Scientist: How does a nanobody grip a surface that mixes aromatic and aliphatic side chains with acidic groups and polar loops? That is the problem on this Knr4/Smi1-like domain-containing protein from Bacilli.

The target sequence is: MWKENLNRVKKIEESYGDKINRGATNDEIAKFTKKIKKDLNIEFPKGYIEILKEINGLDFNGFVLYGVDEELMENRENIEQRVYGAIEYNEIWYDVEENKAYIFLGESNVSWYVYEKKTKLYWELDNPSGSEMYSFKKFSELFDKMLNDSLL

The starting nanobody is: QVQLVESGGGLVQAGGSLRLSCAASGFTISEYITYWYRQAPGKEREWVAAIYPYSTATRYADSVKGRFTISRDNAKNTVYLQMNSLKPEDTAVYYCNVRPFRISANREEYWGQGTQVTVSA

Co-folded model of the target and the binder:
């Protein structure tokens, strides 16, 4: 269950004097969804959005969950961790046309965490070969795997 | 011909600073994600920092956050690692690695030969 692994991550961060981010608000999500549709003509998958309502981005042991870009957040002074903005990073990814087959949701130095537009599957891809390592029907399953790997 | 050449390593006392360089030839380094790794004797190679293509976006290992800064000079086709407040545990061979920032079946990456950093107590 991803919530159990997230709680373990939270306790580790607290032991270093850090805190994980709050969830994004519905208003922040609305701005986020509108902006990426305007800028990149994509729509974030629902499962990813639901996770962002619980935690707006994560940066733990080199494992990164992209979140609602900081420029779109309310009360930015209350952000516990830097948020790697999903719009900003997908703009970088989309400088390469072949990357547009996916929506990028996170990364590490060994993996890319993506949603495949055609199949509506979530993937963990190998960094840098792009080989399809693991697939998931639900974002929560991909996120749980990412969290479990970050704790090893 | 494609090459990555690291330089700038050396011996420094704890608390000191060094600046490593990773000079690329034969390709445009800003089109790739560039990583710094390090490997201490008897240990596995450890990721240190990353700089993303076409931007100034960066990431750091927790062990070096606030002390190390990765940067890129596009005109010189070179990536740097500024290392401040050095500790003996930073002693390692530092490697520059570039990888494509694209989804493909190709396993295209380049490594430099490494540069030794030694931090004395």
């Amino acid at each position: 269950m991803w919530k159990e692994n997230l709680n373990r991550v939270k306790k580790i961060e607290e032991s270093y004097g850090d805190k994980i981010n709050r969830g994004a608000t519905n208003d922040e999500i609305a701005k986020f969804t509108k902006k990426i549709k305007k800028d990149l003509n994509i729509e974030f998958p629902k499962g990813y959005i639901e996770i962002l309502k619980e935690i707006n981005g994560l940066d733990f042991n080199g494992f990164v969950l992209y979140g609602v870009d900081e420029e779109l957040m309310e009360n930015r002074e209350n952000i516990e961790q830097r948020v790697y903005g999903a719009i900003e990073y997908n703009e970088i990814w989309y400088d390469v046309e072949e990357n547009k087959a996916y929506i990028f949701l996170g990364e590490s130095n060994v993996s890319w965490y993506v949603y495949e537009k055609k199949t509506k599957l979530y993937w963990e891809l190998d960094n840098p070969s792009g080989s399809e390592m693991y697939s998931f029907k639900k974002f929560s399953e991909l996120f749980d795997k990412m969290l479990n790997d970050s704790l090893l | 011909q494609v090459q990555l050449v690291e330089s700038g390593g050396g011996l420094v006392q704890a608390g000191g600073s060094l600046r490593l360089s990773c000079a690329a030839s034969g390709f445009t380094i800003s089109e790739y994600i560039t990583y710094w790794y390090r490997q201490a004797p008897g240990k596995e190679r450890e990721w240190v920092a990353a700089i993303y293509p076409y931007s100034t976006a960066t990431r750091y290992a927790d062990s070096v956050k606030g002390r190390f800064t990765i940067s890129r000079d596009n005109a010189k086709n070179t990536v740097y690692l500024q290392m401040n407040s050095l500790k003996p545990e930073d002693t390692a061979v530092y490697y520059c690695n570039v990888r494509p920032f694209r989804i493909s079946a190709n396993r295209e990456e380049y490594w430099g030969q490494g540069t030794q950093v030694t931090v004395s107590a």

Colleague: Greasy patches generally want close packing, while buried polar groups need partners. All structures and binding outcomes here are computed, not measured. Numbering runs sequentially along each chain, without an antibody scheme.

Scientist: Binder S55, in CDR2, only grazes target I92. Would you expect S55G to loosen the hold?

Colleague: Yes, the predicted hold is far weaker, and no reliable pose emerges. So slight a contact hardly explains that, though glycine may make the loop too flexible. The starting design remains the running best.

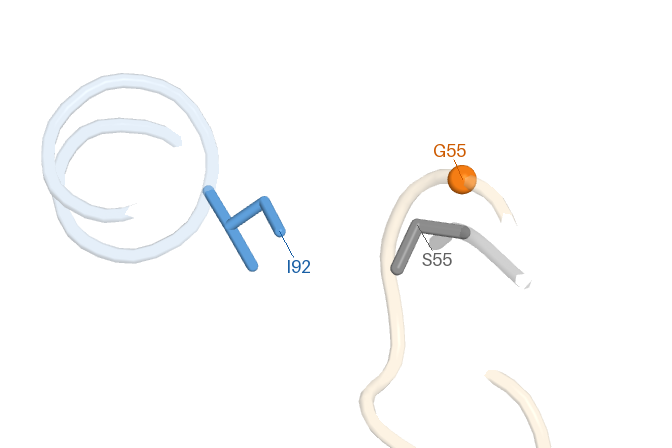
S55G overlaid on the earlier pose near target I92, with the old side chain gray, the new one orange and target residues blue. These views use one predicted model apiece and draw its polar contacts as dashes; the text follows the consensus of the predictions, so the two can differ.

Scientist: In CDR3, binder S104 brushes target E98, S129 and G130, and binder N106 brushes S129. True or false: S104N with N106G binds less tightly than the running best.

Colleague: False; it is predicted to bind more tightly, and both substitutions are carried forward. N104 still touches the target only lightly, but G106 forms a backbone-to-backbone hydrogen bond with target S129. Glycine may permit the necessary bend, although neither substitution is tested alone.

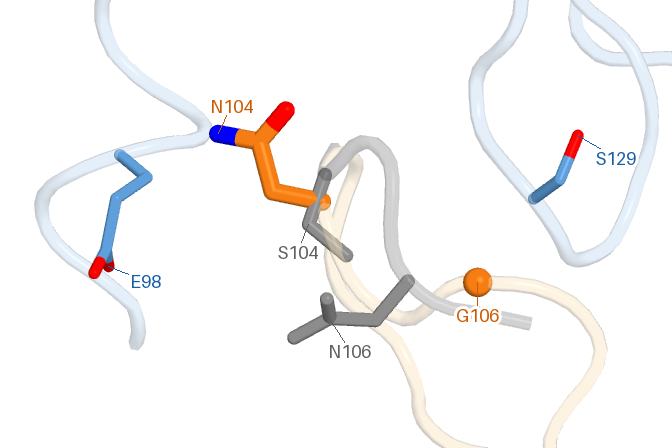
S104N and N106G beside target E98 and S129.

Scientist: Binder R102 rests against target V96, and binder N104 skims E98 and S129. Suppose we introduce R102F and N104Y. What happens to binding?

Colleague: Predicted binding drops sharply, with no dependable pose, so both are discarded. Two aromatic rings may crowd this edge, and the pair also removes a positive charge near the target's acidic E98.

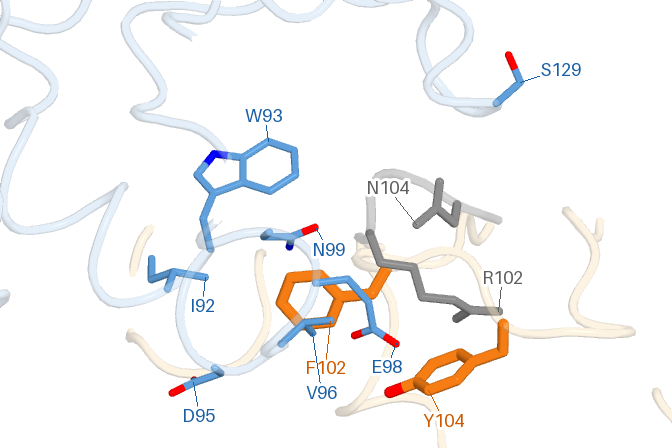
R102F and N104Y overlaid on the earlier pose near target V96, E98 and S129.

Scientist: Binder A57, in CDR2, lies against target Y89. How does A57S alter the interaction?

Colleague: The modelled strength is essentially unaltered, and alanine stays. Serine keeps the Y89 contact and adds a hydrogen bond to target E88. That bond may only repay the cost of taking both groups out of water.

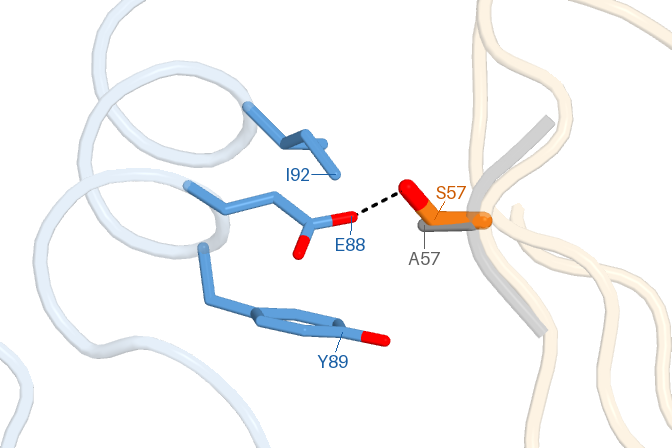
A57S with target E88, Y89 and I92.

Scientist: Binder N104 lightly touches target E98 and S129, and binder A105 grazes P128 and S129. If N104S and A105S were the only differences from the running best, would binding remain the same?

Colleague: No, it is predicted to fall steeply, and no convincing pose is found. Those faint contacts don't explain it. The turn's shape may be disturbed, but either substitution could be responsible, and neither is kept.

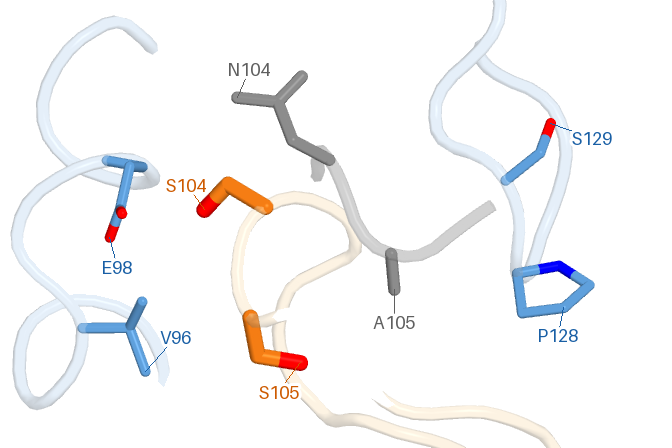
N104S and A105S overlaid on the earlier pose near target E98, P128 and S129.

Scientist: In CDR3, binder F101 contacts target I92 and W93, while binder I103 contacts target E98, N99, Y102, F104 and W112. Both backbones hydrogen-bond to N99. What's the verdict on F101Y with I103L?

Colleague: Strongly unfavorable: much weaker predicted binding and no trustworthy pose, so the pair is dropped. Tyrosine adds a hydroxyl at a hydrophobic contact, and leucine moves the branch point of the side chain. Either could spoil a close fit.

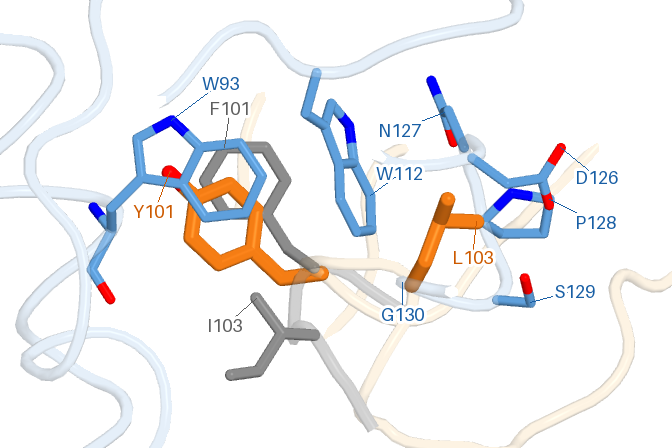
F101Y and I103L overlaid on the earlier pose near target W93, W112 and P128.

Scientist: Binder R59, in CDR2, lies along target V64 and Y84 and forms a salt bridge with E107. Would you expect R59I to loosen the hold?

Colleague: Yes, the computed hold loosens greatly, and the binder finds no reliable placement. Isoleucine offers a greasy surface but lacks arginine's reach and charge, which probably leaves target E107 without its salt bridge. Arginine stays.

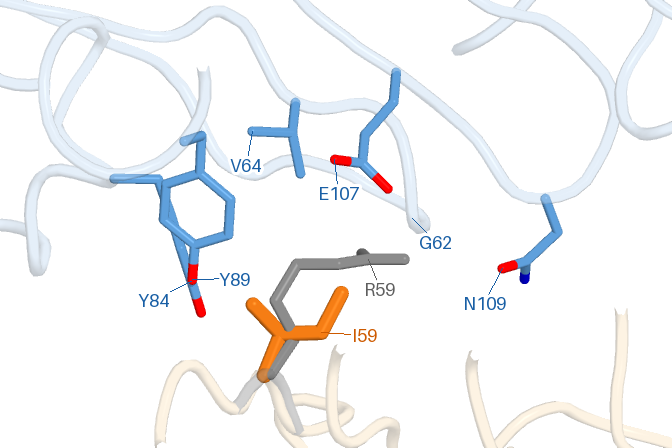
R59I overlaid on the earlier pose near target V64, Y84 and E107.

Scientist: Back to binder I103, nestled among target E98, N99, Y102, F104 and W112. True or false: the I103V variant binds less tightly.

Colleague: False; it binds more tightly in the prediction and becomes the running best. Valine gives up target F104 and W112 but keeps the rest, including the backbone bond to N99. Binder N104 and A105 gain backbone hydrogen bonds with target S129, and binder E109 meets target P128. A smaller side chain with the same branching may let the loop settle closer.

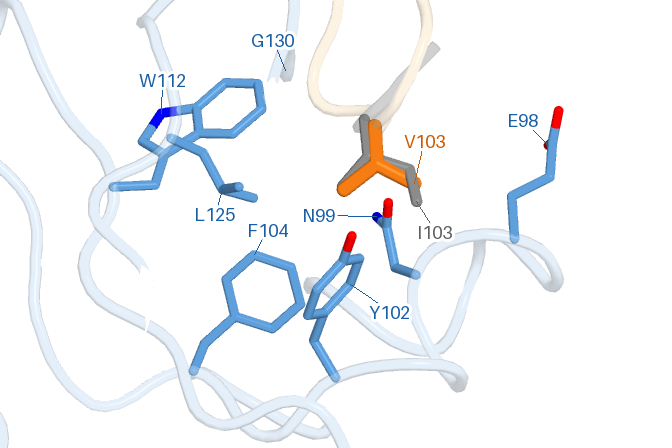
I103V with target E98, N99, Y102, F104 and W112.

Scientist: Binder A57 sits on target Y89, and binder F101 on I92 and W93. If we introduce A57G and F101Y, what happens?

Colleague: Expected binding decreases drastically, with no credible pose, and neither is retained. Glycine removes the methyl group that meets Y89. F101Y has now appeared in two much weaker variants, which casts suspicion on its hydroxyl without isolating it.

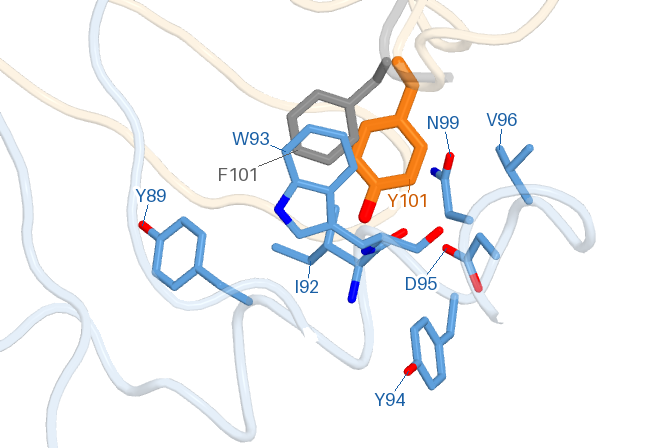
The F101Y substitution overlaid on the earlier pose near target I92, W93 and N99.

Scientist: Binder T58, in CDR2, hydrogen-bonds to target R82 through its backbone. How does T58N alter the interaction?

Colleague: The predicted interaction is enhanced, and N58 joins the running best. It keeps the backbone bond and adds a side-chain bond to R82, plausibly because the amide oxygen reaches farther than threonine's hydroxyl. Binder V103 also picks up target F104, although contacts from binder W47 and R59 to target G62, and from binder E109 to P128, disappear.

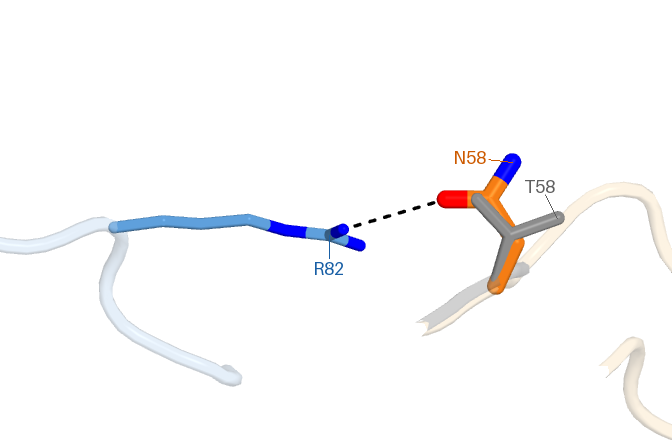
T58N beside target R82.

Scientist: Binder T56, also in CDR2, has no persistent contact with the target. If T56S were the only difference, would binding remain the same?

Colleague: Yes, it is modelled as about the same, so threonine stays. Serine makes no lasting contact either, which probably explains the tolerance. Elsewhere, binder R107 gains a salt bridge with target D126, and binder V103 loses target F104.

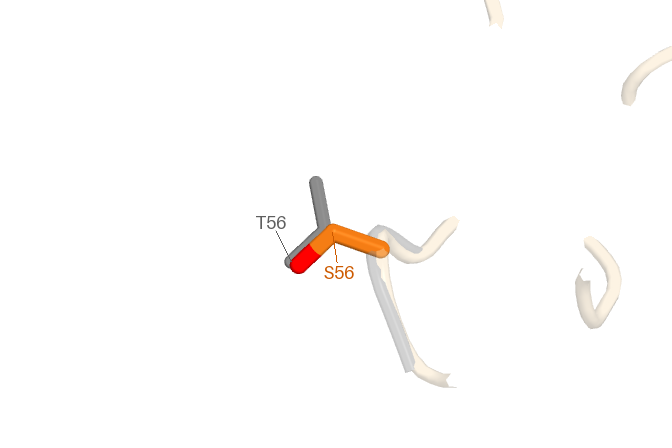
T56S, with no target residue close enough to be drawn.

Scientist: Binder F101 still presses on target I92 and W93, its backbone bonded to N99. What's the verdict on F101L by itself?

Colleague: Unfavorable: predicted binding is far weaker, so phenylalanine stays. Leucine keeps those contacts and adds target V96, but the pose shifts. Binder Y52 loses its packing against target E107, N58 its backbone bond to R82, and V103 its contact with E98. The flat ring seems to position the whole binder in a way that hydrophobicity alone cannot.

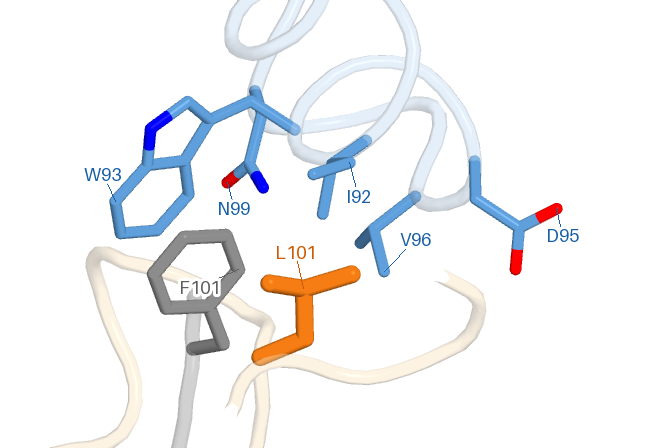
F101L with target I92, W93, V96 and N99.

Scientist: In CDR3, binder P100 grazes target W112 and P128, and binder A105 shares a backbone hydrogen bond with S129. Would you expect P100I with A105V to loosen the hold?

Colleague: Yes, markedly in the prediction, which yields no reliable pose. Both are set aside. Losing proline may relax the loop, or valine may crowd the approach to S129; this variant cannot separate the two.

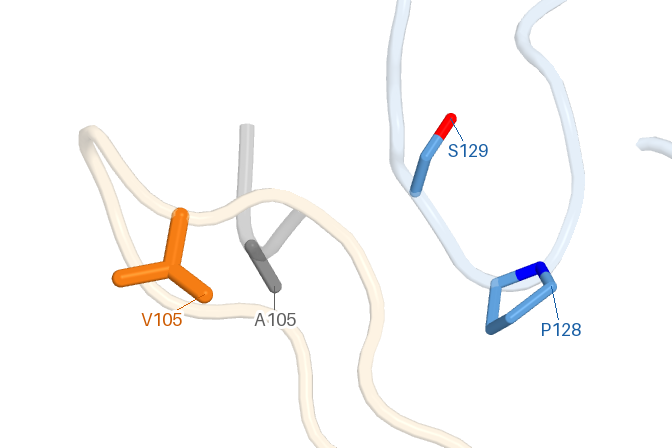
The A105V substitution overlaid on the earlier pose near target P128 and S129.

Scientist: Binder A57 touches target Y89, while binder R59 contacts target V64 and Y84, pairs with E107 and hydrogen-bonds to N109. True or false: A57S with R59K binds less tightly.

Colleague: True; it is predicted to bind far less tightly and is not kept. S57 again bonds to target E88. K59 retains Y84 and the salt bridge but loses V64 and N109, and binder V103 loses target F104. Since A57S alone is neutral on an earlier design, lysine is the likelier cause. Arginine's broad tip apparently supplies more than charge.

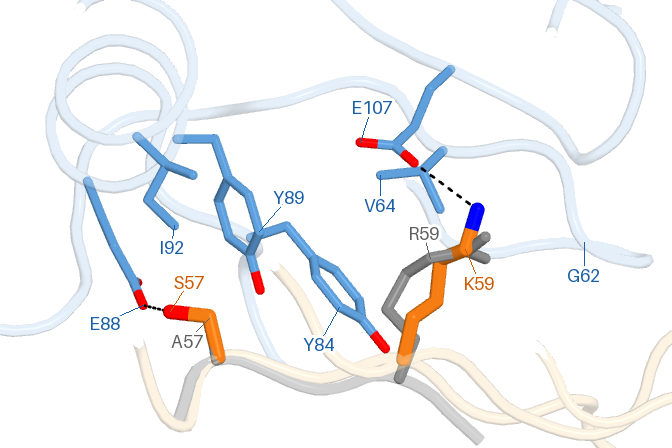
A57S and R59K with target V64, Y84, E88, Y89 and E107.

Scientist: Binder Y54, in CDR2, now only skims target D95, and binder R102 leans on V96 and E98. Say we introduce Y54N and R102K. What happens?

Colleague: Predicted binding increases, and both enter the running best. N54 hydrogen-bonds to target D95, while K102 keeps its packing and adds a salt bridge with E98. Binder R107 also pairs with target D126. Both new side chains appear to suit this acidic rim, though their separate contributions are unknown.

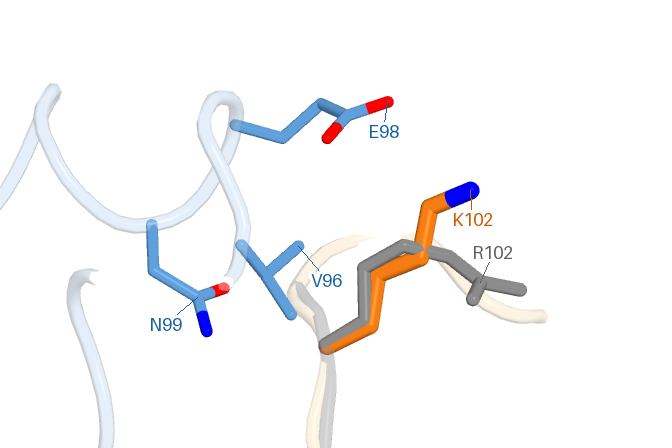
The R102K substitution with target V96, E98 and N99.

Scientist: Binder Y52, in CDR2, contacts target Y89, I92 and E107 and hydrogen-bonds to E107. Binder G106 has its backbone bond with S129. How do Y52F and G106R together alter the interaction?

Colleague: The computed interaction is greatly diminished, and neither is carried forward. F52 contacts target Y89, W93 and E107 but has no hydroxyl to donate, and R106 makes no steady contact. Binder N58 also loses its side-chain bond to R82. The lost hydrogen bonds probably outweigh new contacts made by binder R59 and V103, but the blame cannot be divided.

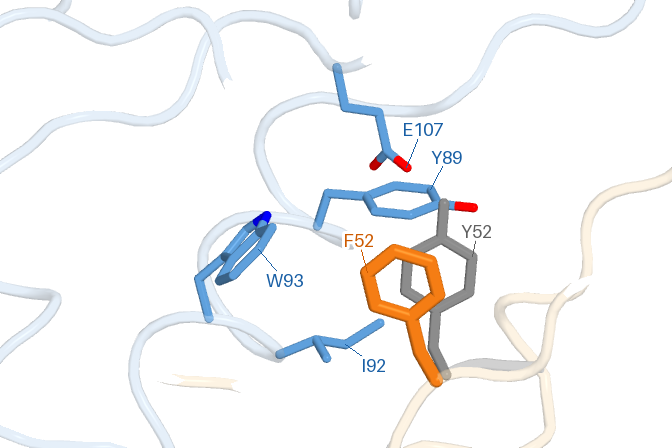
The Y52F substitution with target Y89, I92, W93 and E107.

Scientist: Which design comes out best overall?

Colleague: The one carrying Y54N, T58N, R102K, I103V, S104N and N106G. It is predicted to bind far better than the start, with a confidently modelled interface.

Its sequence is: QVQLVESGGGLVQAGGSLRLSCAASGFTISEYITYWYRQAPGKEREWVAAIYPNSTANRYADSVKGRFTISRDNAKNTVYLQMNSLKPEDTAVYYCNVRPFKVNAGREEYWGQGTQVTVSA

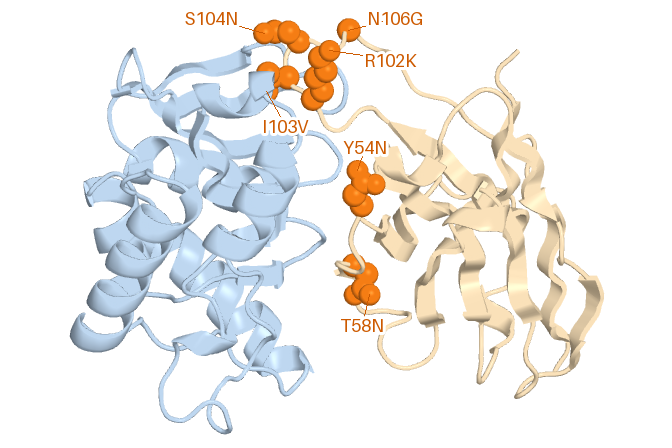
The final complex, with the target pale blue, the binder pale orange and the side chains that differ from the start as orange spheres.

Scientist: So what does this target want from a binder?

Colleague: In CDR3, the predictions favor phenylalanine at binder position 101 against target I92 and W93, and a compact valine at 103, with both backbones bonded to N99. They favor N104, A105 and G106 laying their backbone against target S129. In CDR2, they favor arginine at 59 reaching target V64, Y84, E107 and N109, tyrosine at 52 bonding to E107, and alanine or serine at 57 against Y89.

Around that core, the favored design gives charged target groups polar partners: binder N58 for R82, N54 for D95, K102 for E98 and R107 for D126. Binder Y35 and R99 bond to target N127, and framework K65 pairs with target D59, though none of those three is varied.

The predictions argue against glycine at 55, leucine at 101 and replacing arginine at 59 with isoleucine or lysine. From paired substitutions only, they also caution against tyrosine at 101, removing P100 or the Y52 hydroxyl, and adding bulk at 104 to 106.